# Design review: a nanobody against a HEPN domain-containing protein

Target, a bacterial HEPN domain-containing protein: MNALVAEWLAKAEQDYHSARRDYRARKFPNYDGAGFHAQQCIEKYLKGFLVSCGQPSAWGHDLLAITEKCLPFFPELELEKPLLALLTKFGVRYRYPGESALKADAKNAIKAMEQLRKLIREKLKLSD

Starting nanobody, numbered sequentially along its chain: QVQLQESGGGLVQTGGSLRLSCKASGRTSNIDLMAWSRQAPGKQREFVASIDLSKDKTYYSGSVKGRFTVSRDNAKETVYLQMNDLKPEDSAVYYCAALEPLLGSGIATYRVYWGRGTQVTVSS

Predicted structure:
Amino acid sequence: MNALVAEWLAKAEQDYHSARRDYRARKFPNYDGAGFHAQQCIEKYLKGFLVSCGQPSAWGHDLLAITEKCLPFFPELELEKPLLALLTKFGVRYRYPGESALKADAKNAIKAMEQLRKLIREKLKLSD
Amino acid sequence: QVQLQESGGGLVQTGGSLRLSCKASGRTSNIDLMAWSRQAPGKQREFVASIDLSKDKTYYSGSVKGRFTVSRDNAKETVYLQMNDLKPEDSAVYYCAALEPLLGSGIATYRVYWGRGTQVTVSS
């Protein structure tokens, strides 16, 4: 087992759980946070996949740019580019004053995260 | 353990066609995916096309879909990229890659092989 891959996935799972927690909080939901952690979750999964292929670590938070490096080895991601573009917006748009995510925006980010997480985990031969 | 040799690059006019070959040699029996990428000067390497050898399924980037076709010849352990209706923006070094899953328990890991590349230049 590649210990570095496992570390990336463990960090991605921390973001997975944080995204869901922020979205589902009863009293003070954090929709900006849900979207941010959803993007971070997938970023770390993609970086973990690159490590699983012995490829150089990707830089930055643009999921489409990271995906471009994955595509020769993970071409199914080509079909998921709309979801990857959606999540990339959450990594930037809602960090700063001026815009806040609505519940519906956060719901879409969670759904995109769930679908992409499942796909990447299947590629890595992980359960669940 | 696996060596990849690209060939078939060259100079071609806009609208023309070219066929690239990628011959795999060495311990090739566990290769389950082969892909083409390209890199133009000053740009990042980008995905072009791939073929999943186990499912015989092909994938294409949006910029080449409908113009390029990837295919294989198992007897020669060779993958081809047929490039039609070439445009100046297709000019790049084209690289072949191969993916070998590594056997083991736990998280799946892979070995990646890259060829040295072949130049394609499309003149206007």
């Amino acid at each position: 087992m590649n210990a570095l891959v496992a570390e990336w996935l463990a960090k991605a799972e921390q973001d997975y759980h944080s995204a869901r927690r922020d979205y589902r909080a009863r009293k003070f939901p954090n929709y900006d946070g849900a979207g941010f952690h959803a993007q971070q979750c997938i970023e770390k999964y993609l970086k973990g996949f690159l490590v699983s292929c012995g490829q150089p670590s990707a830089w930055g938070h643009d999921l489409l740019a990271i995906t471009e490096k994955c595509l020769p080895f993970f071409p199914e991601l080509e079909l998921e580019k709309p979801l990857l573009a959606l999540l990339t917006k959450f990594g930037v748009r809602y960090r700063y004053p001026g815009e806040s995510a609505l519940k519906a925006d956060a719901k879409n980010a969670i759904k995109a995260m769930e679908q992409l997480r499942k796909l990447i985990r299947e590629k890595l031969k992980l359960s669940d | 353990q696996v060596q990849l040799q690209e060939s078939g690059g060259g100079l071609v006019q806009t609208g023309g066609s070219l066929r690239l070959s990628c011959k795999a040699s060495g311990r090739t029996s566990n290769i389950d995916l082969m892909a083409w990428s390209r890199q133009a000067p000053g740009k990042q390497r980008e995905f072009v096309a791939s073929i999943d050898l186990s499912k015989d399924k092909t994938y294409y980037s949006g910029s080449v879909k409908g113009r390029f076709t990837v295919s294989r010849d198992n007897a020669k352990e060779t993958v081809y990229l047929q490039m039609n209706d070439l445009k100046p923006e297709d000019s790049a070094v084209y690289y072949c890659a191969a993916l070998e899953p590594l056997l083991g328990s736990g998280i799946a890991t892979y070995r990646v092989y890259w060829g040295r590349g072949t130049q394609v230049t499309v003149s206007s």

All structures and outcomes here are computed predictions, with nothing measured in a laboratory.

## CDR3 and the contacts around target Pro75

The p.Leu103Arg, p.Ser105Ala mutant is compared with the starting nanobody, the initial working design, and its predicted binding is judged far worse. Neither original CDR3 residue touches the target consistently, so the contacts do not explain why no reliable complex emerges.

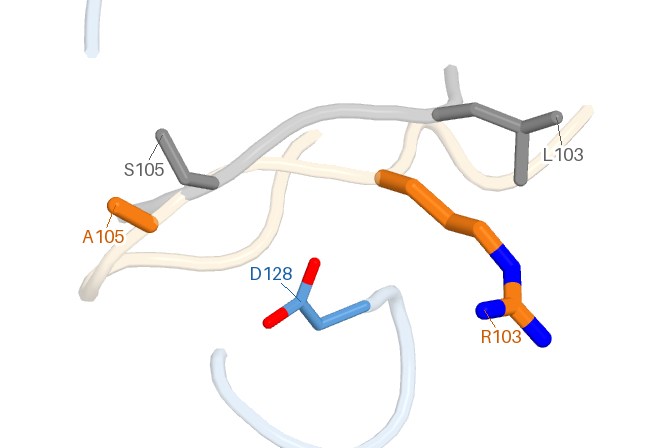
Mutations p.Leu103Arg and p.Ser105Ala with target Asp128; old side chains are gray, new ones orange and target residues blue. Each close-up shows one of several predicted models, with close polar atoms joined by dashes; a bond that most other predictions lack is treated as absent in the text.

Combining p.Leu33Arg, p.Tyr59Phe and p.Tyr110Thr gives a large predicted affinity loss, with no dependable placement. Binder Leu33 and Tyr59 normally meet target Pro75, while binder Tyr110 lies against target Phe49 and Cys53 and hydrogen-bonds to the Lys123 backbone. Threonine probably cannot span that site, though any of these mutations could contribute.

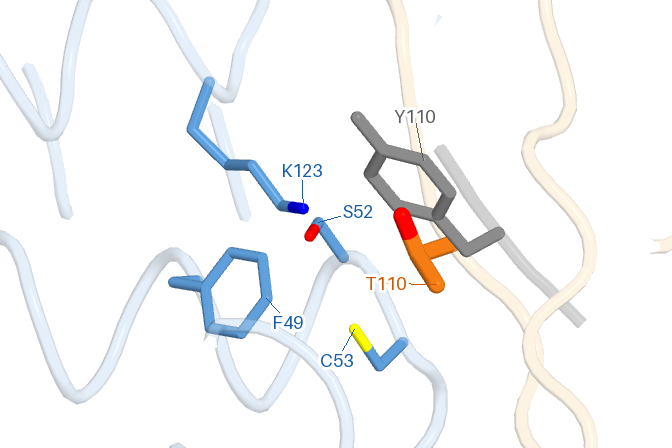
Mutation p.Tyr110Thr overlaid on the working design's pose, with target Phe49, Ser52, Cys53 and Lys123.

With p.Ser50Lys, p.Tyr59Asn, p.Ala108Val and p.Tyr110Phe, the modelled interaction is severely undermined and its geometry uncertain. Phenylalanine lacks the hydroxyl that presumably bonds to target Lys123. Valine may crowd the backbone pairing of binder Ala108 with target Leu124, and both CDR2 mutations alter residues touching target Pro75.

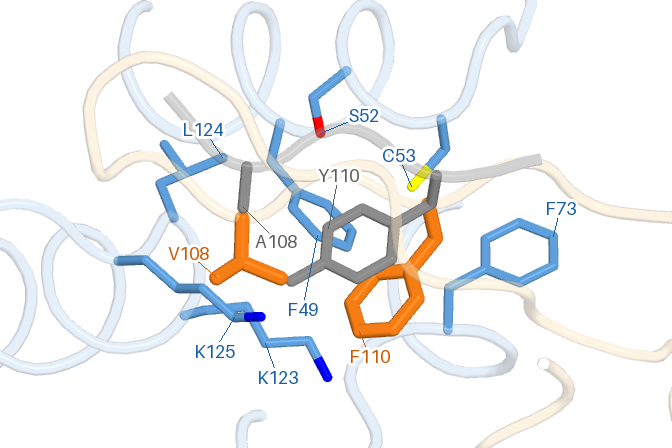
Mutations p.Tyr110Phe and p.Ala108Val overlaid on the working design's pose, near target Phe49, Lys123 and Leu124.

For p.Leu33Phe, p.Tyr59Arg, p.Leu99Tyr and p.Ala108His, predicted affinity is greatly diminished. The original residues contact target Phe73, Pro75, Glu76, Leu124 and Lys125. Arginine could in principle pair with target Glu76, but the new rings may overfill their sites; no trustworthy structure settles this.

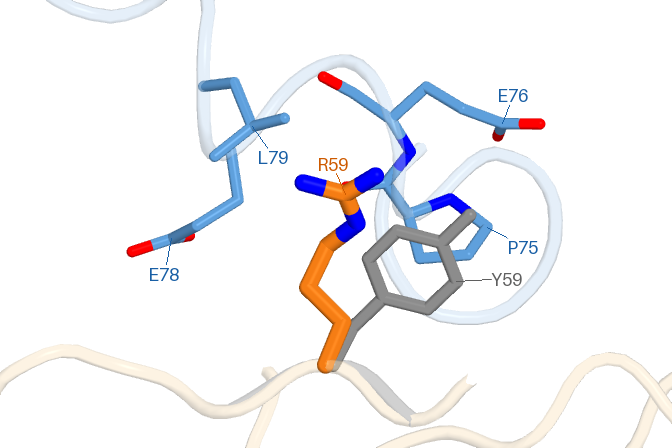
Mutation p.Tyr59Arg overlaid on the working design's pose, with target Pro75, Glu76, Glu78 and Leu79.

## The hydrophobic patches at target Val5 and Phe73

If p.Pro101Tyr, p.Ser105Ala and p.Ile107Val are made, binding is expected to be far poorer. Binder Ile107 rests on target Val5, Ala6, Leu9, Leu124 and Leu126, whereas the mutant docks differently, with its Val107 against target Lys89. Binder positions 101 and 105 make no lasting contact before or after, and the cause of the shift is unclear.

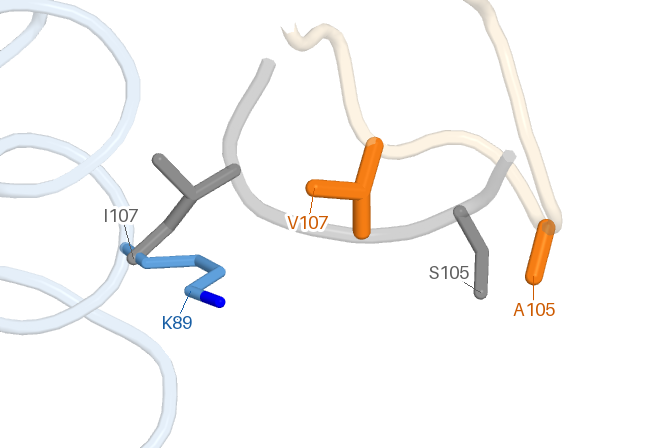
Mutations p.Ile107Val and p.Ser105Ala with target Lys89, the old binder overlaid on the new pose.

The p.Leu33Phe, p.Thr109Gly, p.Arg111Gln mutant is predicted to associate far less readily than the working design, and finds no convincing orientation. Phenylalanine may crowd target Pro75, while glycine removes a side chain touching target Ser52 and may loosen CDR3. Binder Arg111 has no stable contact to lose.

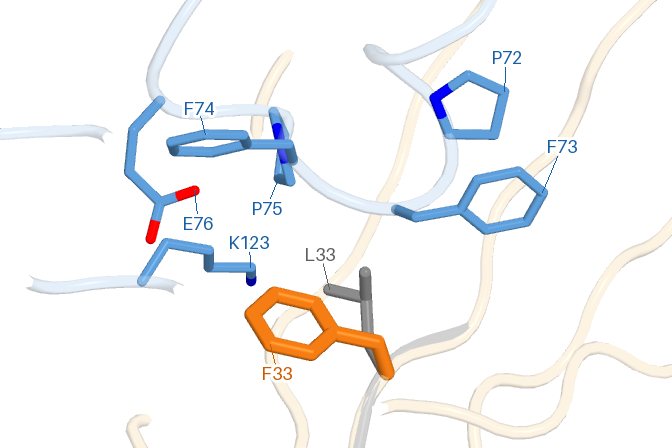
Mutation p.Leu33Phe overlaid on the working design's pose, near target Pro72, Phe73 and Pro75.

Weighed against the working design, the p.Leu99Tyr, p.Ile107Phe, p.Ala108Gln, p.Tyr110Asp mutant has far worse predicted binding. Its contacts cannot be assigned. Aspartate would put a charge against nonpolar target Phe49 and Cys53, while the other mutations add bulk near target Phe73 and Leu124; either could be costly.

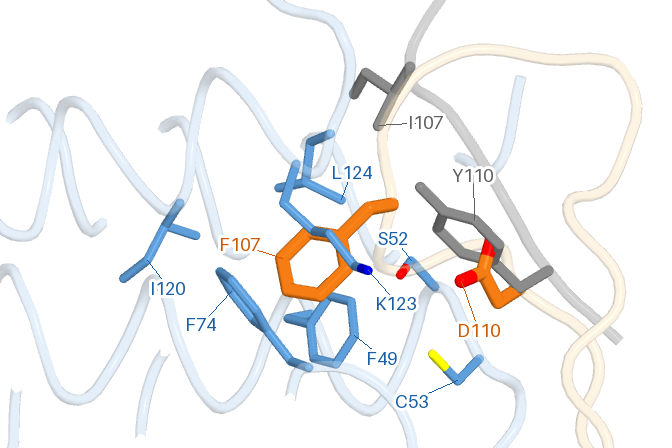
Mutations p.Ile107Phe and p.Tyr110Asp overlaid on the working design's pose, near target Phe49, Cys53 and Leu124.

Pairing p.Gly106Leu with p.Val112Trp brings a steep predicted affinity loss and an unresolved binding mode. Binder Val112 fits against target Cys53, Gln55 and Phe73, where tryptophan may be too large. Binder Gly106 only grazes target Lys125, but its flexibility could help the loop turn.

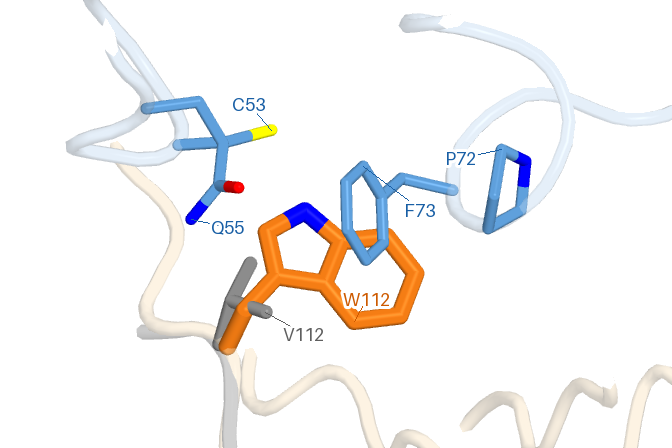
Mutation p.Val112Trp overlaid on the working design's pose, with target Cys53, Gln55, Pro72 and Phe73.

Under p.Ser50Phe, p.Leu99Tyr and p.Ile107Val, the computed interaction is badly weakened, leaving no credible complex. Binder Ser50 and Leu99 already touch target Pro75 and Phe73 respectively, so aromatic replacements may lack room. Valine trims a single carbon from the side chain facing the target's Val5 patch.

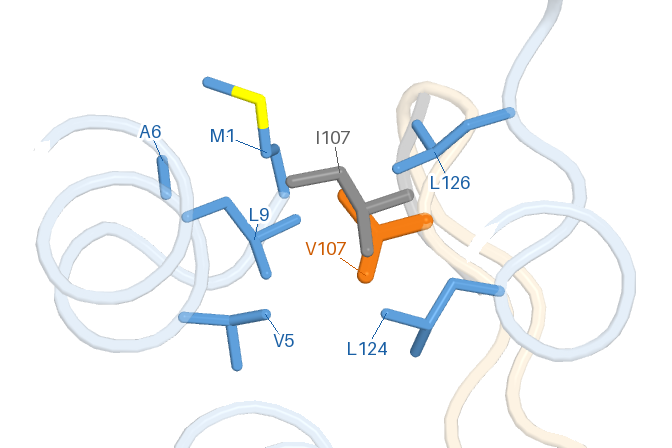
Mutation p.Ile107Val overlaid on the working design's pose, near target Val5, Leu9, Leu124 and Leu126.

For p.Leu99Ser with p.Ile107Val, predicted affinity improves, and this becomes the working design. Binder Ser99 still touches target Phe73, and binder Val107 keeps its patch except for target Ala6. Binder Ala97 now reaches target Phe73, binder Gln44 hydrogen-bonds to the target's Ala65 backbone, and binder Glu46 no longer sits against like-charged target Glu68. A smaller residue 99 may let the nanobody settle with less repulsion. Since p.Ile107Val also appears in poorer mutants, its partners seem decisive.

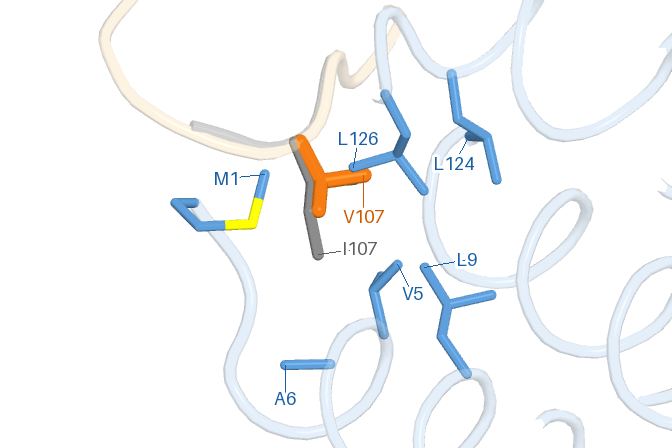
Mutation p.Ile107Val with target Val5, Ala6, Leu9, Leu124 and Leu126.

## CDR1, CDR2 and the target's chain ends

If p.Asp32Glu, p.Leu33Ile and p.Thr109Leu are added, binding is expected to be better, and all are carried forward. The longer binder Glu32 just reaches target Lys123. Binder Ile33 keeps target Pro75 but loses Phe73, and binder Leu109 keeps target Ser52 while exchanging Met1 for Asn2. Binder Tyr59 gains target Leu79, although binder Gln44 loses its hydrogen bond. No single change clearly explains the gain.

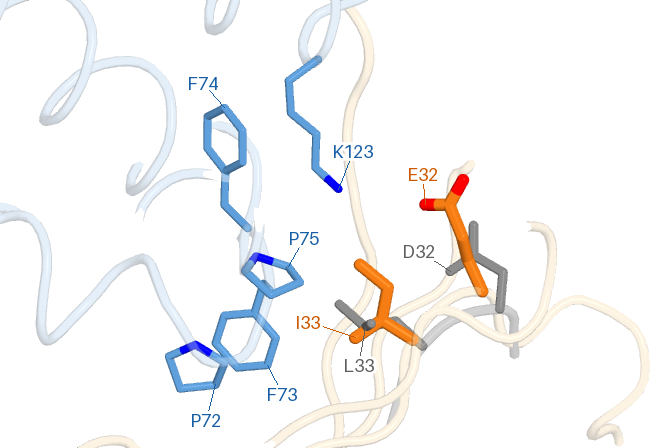
Mutations p.Leu33Ile and p.Asp32Glu near target Phe73, Pro75 and Lys123.

The p.Ser50Leu, p.Tyr59Arg, p.Ser105Asp mutant is predicted to associate far less readily than this new working design, and cannot be placed reliably. It removes the binder's Tyr59 ring from target Pro75, Glu76 and Leu79 and adds bulk at binder position 50, plausibly spoiling that fit. Binder Ser105 only brushes target Asn2.

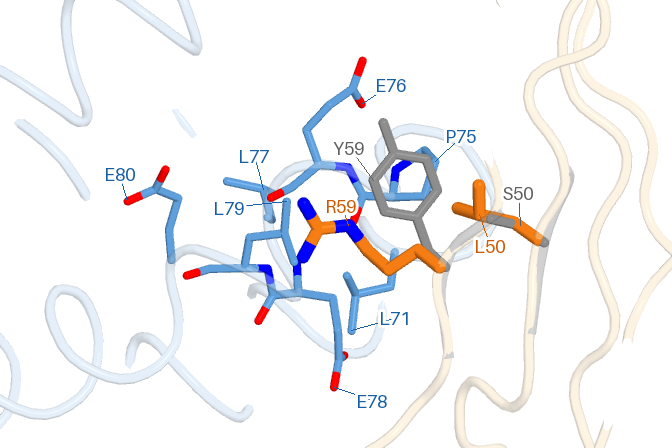
Mutations p.Tyr59Arg and p.Ser50Leu overlaid on the working design's pose, near target Pro75, Glu76 and Leu79.

Set against the working design, the p.Val107Ser, p.Leu109Asp mutant is judged far worse in predicted binding. Binder Ser107 touches target Met1 instead of Val5, Leu124 and Leu126. Binder Asp109 trades packing against target Asn2 and Ser52 for a hydrogen bond to the Asn2 backbone, and binder Tyr110 loses packing with target Lys123. The new bond apparently cannot repay the lost nonpolar contact.

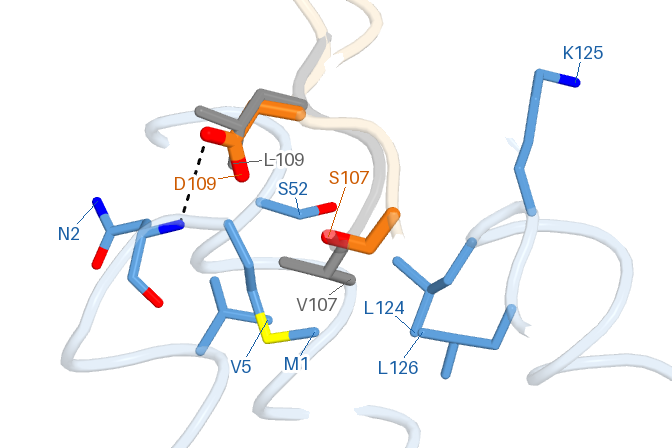
Mutations p.Val107Ser and p.Leu109Asp near target Met1, Asn2, Val5, Ser52 and Leu124.

Together, p.Ala35Ser, p.Ser50Ala, p.Tyr59Asn and p.Leu109Ala produce a large predicted affinity loss, with docking left uncertain. Serine adds polarity against target Pro72, while the shorter binder residues 59 and 109 probably give up packing around target Pro75 and Ser52.

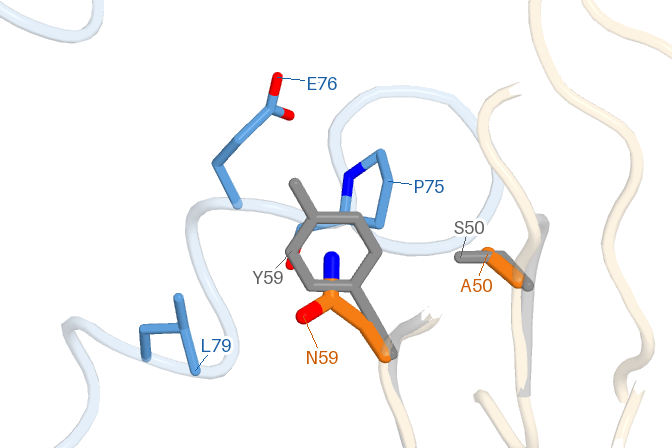
Mutations p.Tyr59Asn and p.Ser50Ala overlaid on the working design's pose, with target Pro75, Glu76 and Leu79.

Through p.Ser50Gly, p.Leu53Phe, p.Lys57Arg and p.Pro101Tyr, the modelled interaction is reinforced, and all are kept. Binder Tyr101 now lies against target Lys125, which also gains a salt bridge to binder Glu32. Binder Gly50 leaves target Pro75, perhaps making room for binder Phe47, which moves there from target Pro72. Target Phe73 regains binder Ile33 and loses binder Ala97. Binder Arg57 only skims target Leu79, and binder Phe53 makes no persistent contact. Credit cannot be divided, especially as p.Pro101Tyr also occurs in a much poorer mutant.

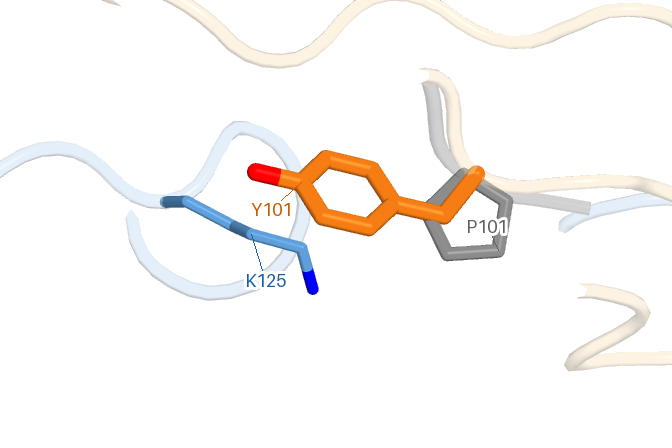
Mutation p.Pro101Tyr with target Lys125.

## The whole interface

This last mutant is the best overall, with a confidently modelled interface and far better predicted binding than the start: QVQLQESGGGLVQTGGSLRLSCKASGRTSNIEIMAWSRQAPGKQREFVAGIDFSKDRTYYSGSVKGRFTVSRDNAKETVYLQMNDLKPEDSAVYYCAASEYLLGSGVALYRVYWGRGTQVTVSS

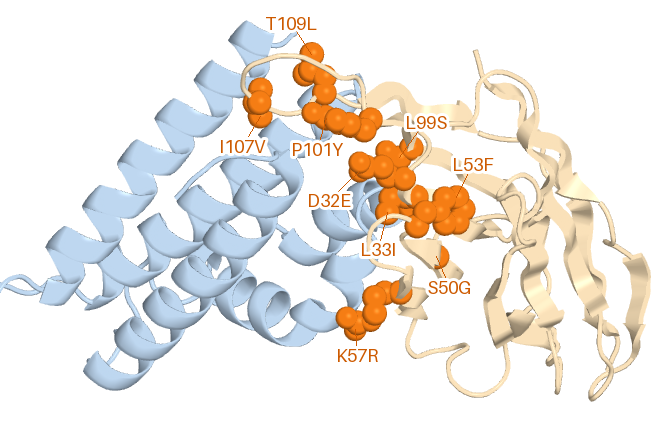
The final complex, with the target pale blue, the binder pale orange and side chains changed from the start as orange spheres.

The predictions favor a largely nonpolar interface secured by backbone hydrogen bonds, from binder Ala108 to target Leu124, binder Tyr110 to target Ser52, and binder Phe47 to target Glu68. In CDR3 they favor aliphatic Val107 against target Val5, Leu124 and Leu126, followed by small Ala108, nonpolar Leu109, aromatic Tyr110 and compact Val112.

Around target Pro72, Phe73 and Pro75, they favor binder Ile33 and the rings of Phe47, Tyr59 and Trp114, with small residues at 35, 50 and 99. At the edges, binder Glu32 and Tyr101 meet target Lys125, and binder Lys55 pairs with target Glu76, although binder Asp52 leaves a like charge nearby.

The predictions disfavor bulky residues at binder positions 33, 50, 99, 108 and 112, polar ones at 107 and 109, and replacement of Tyr59 or Tyr110. Each caution comes from combined mutations, so it remains an inference for any single position.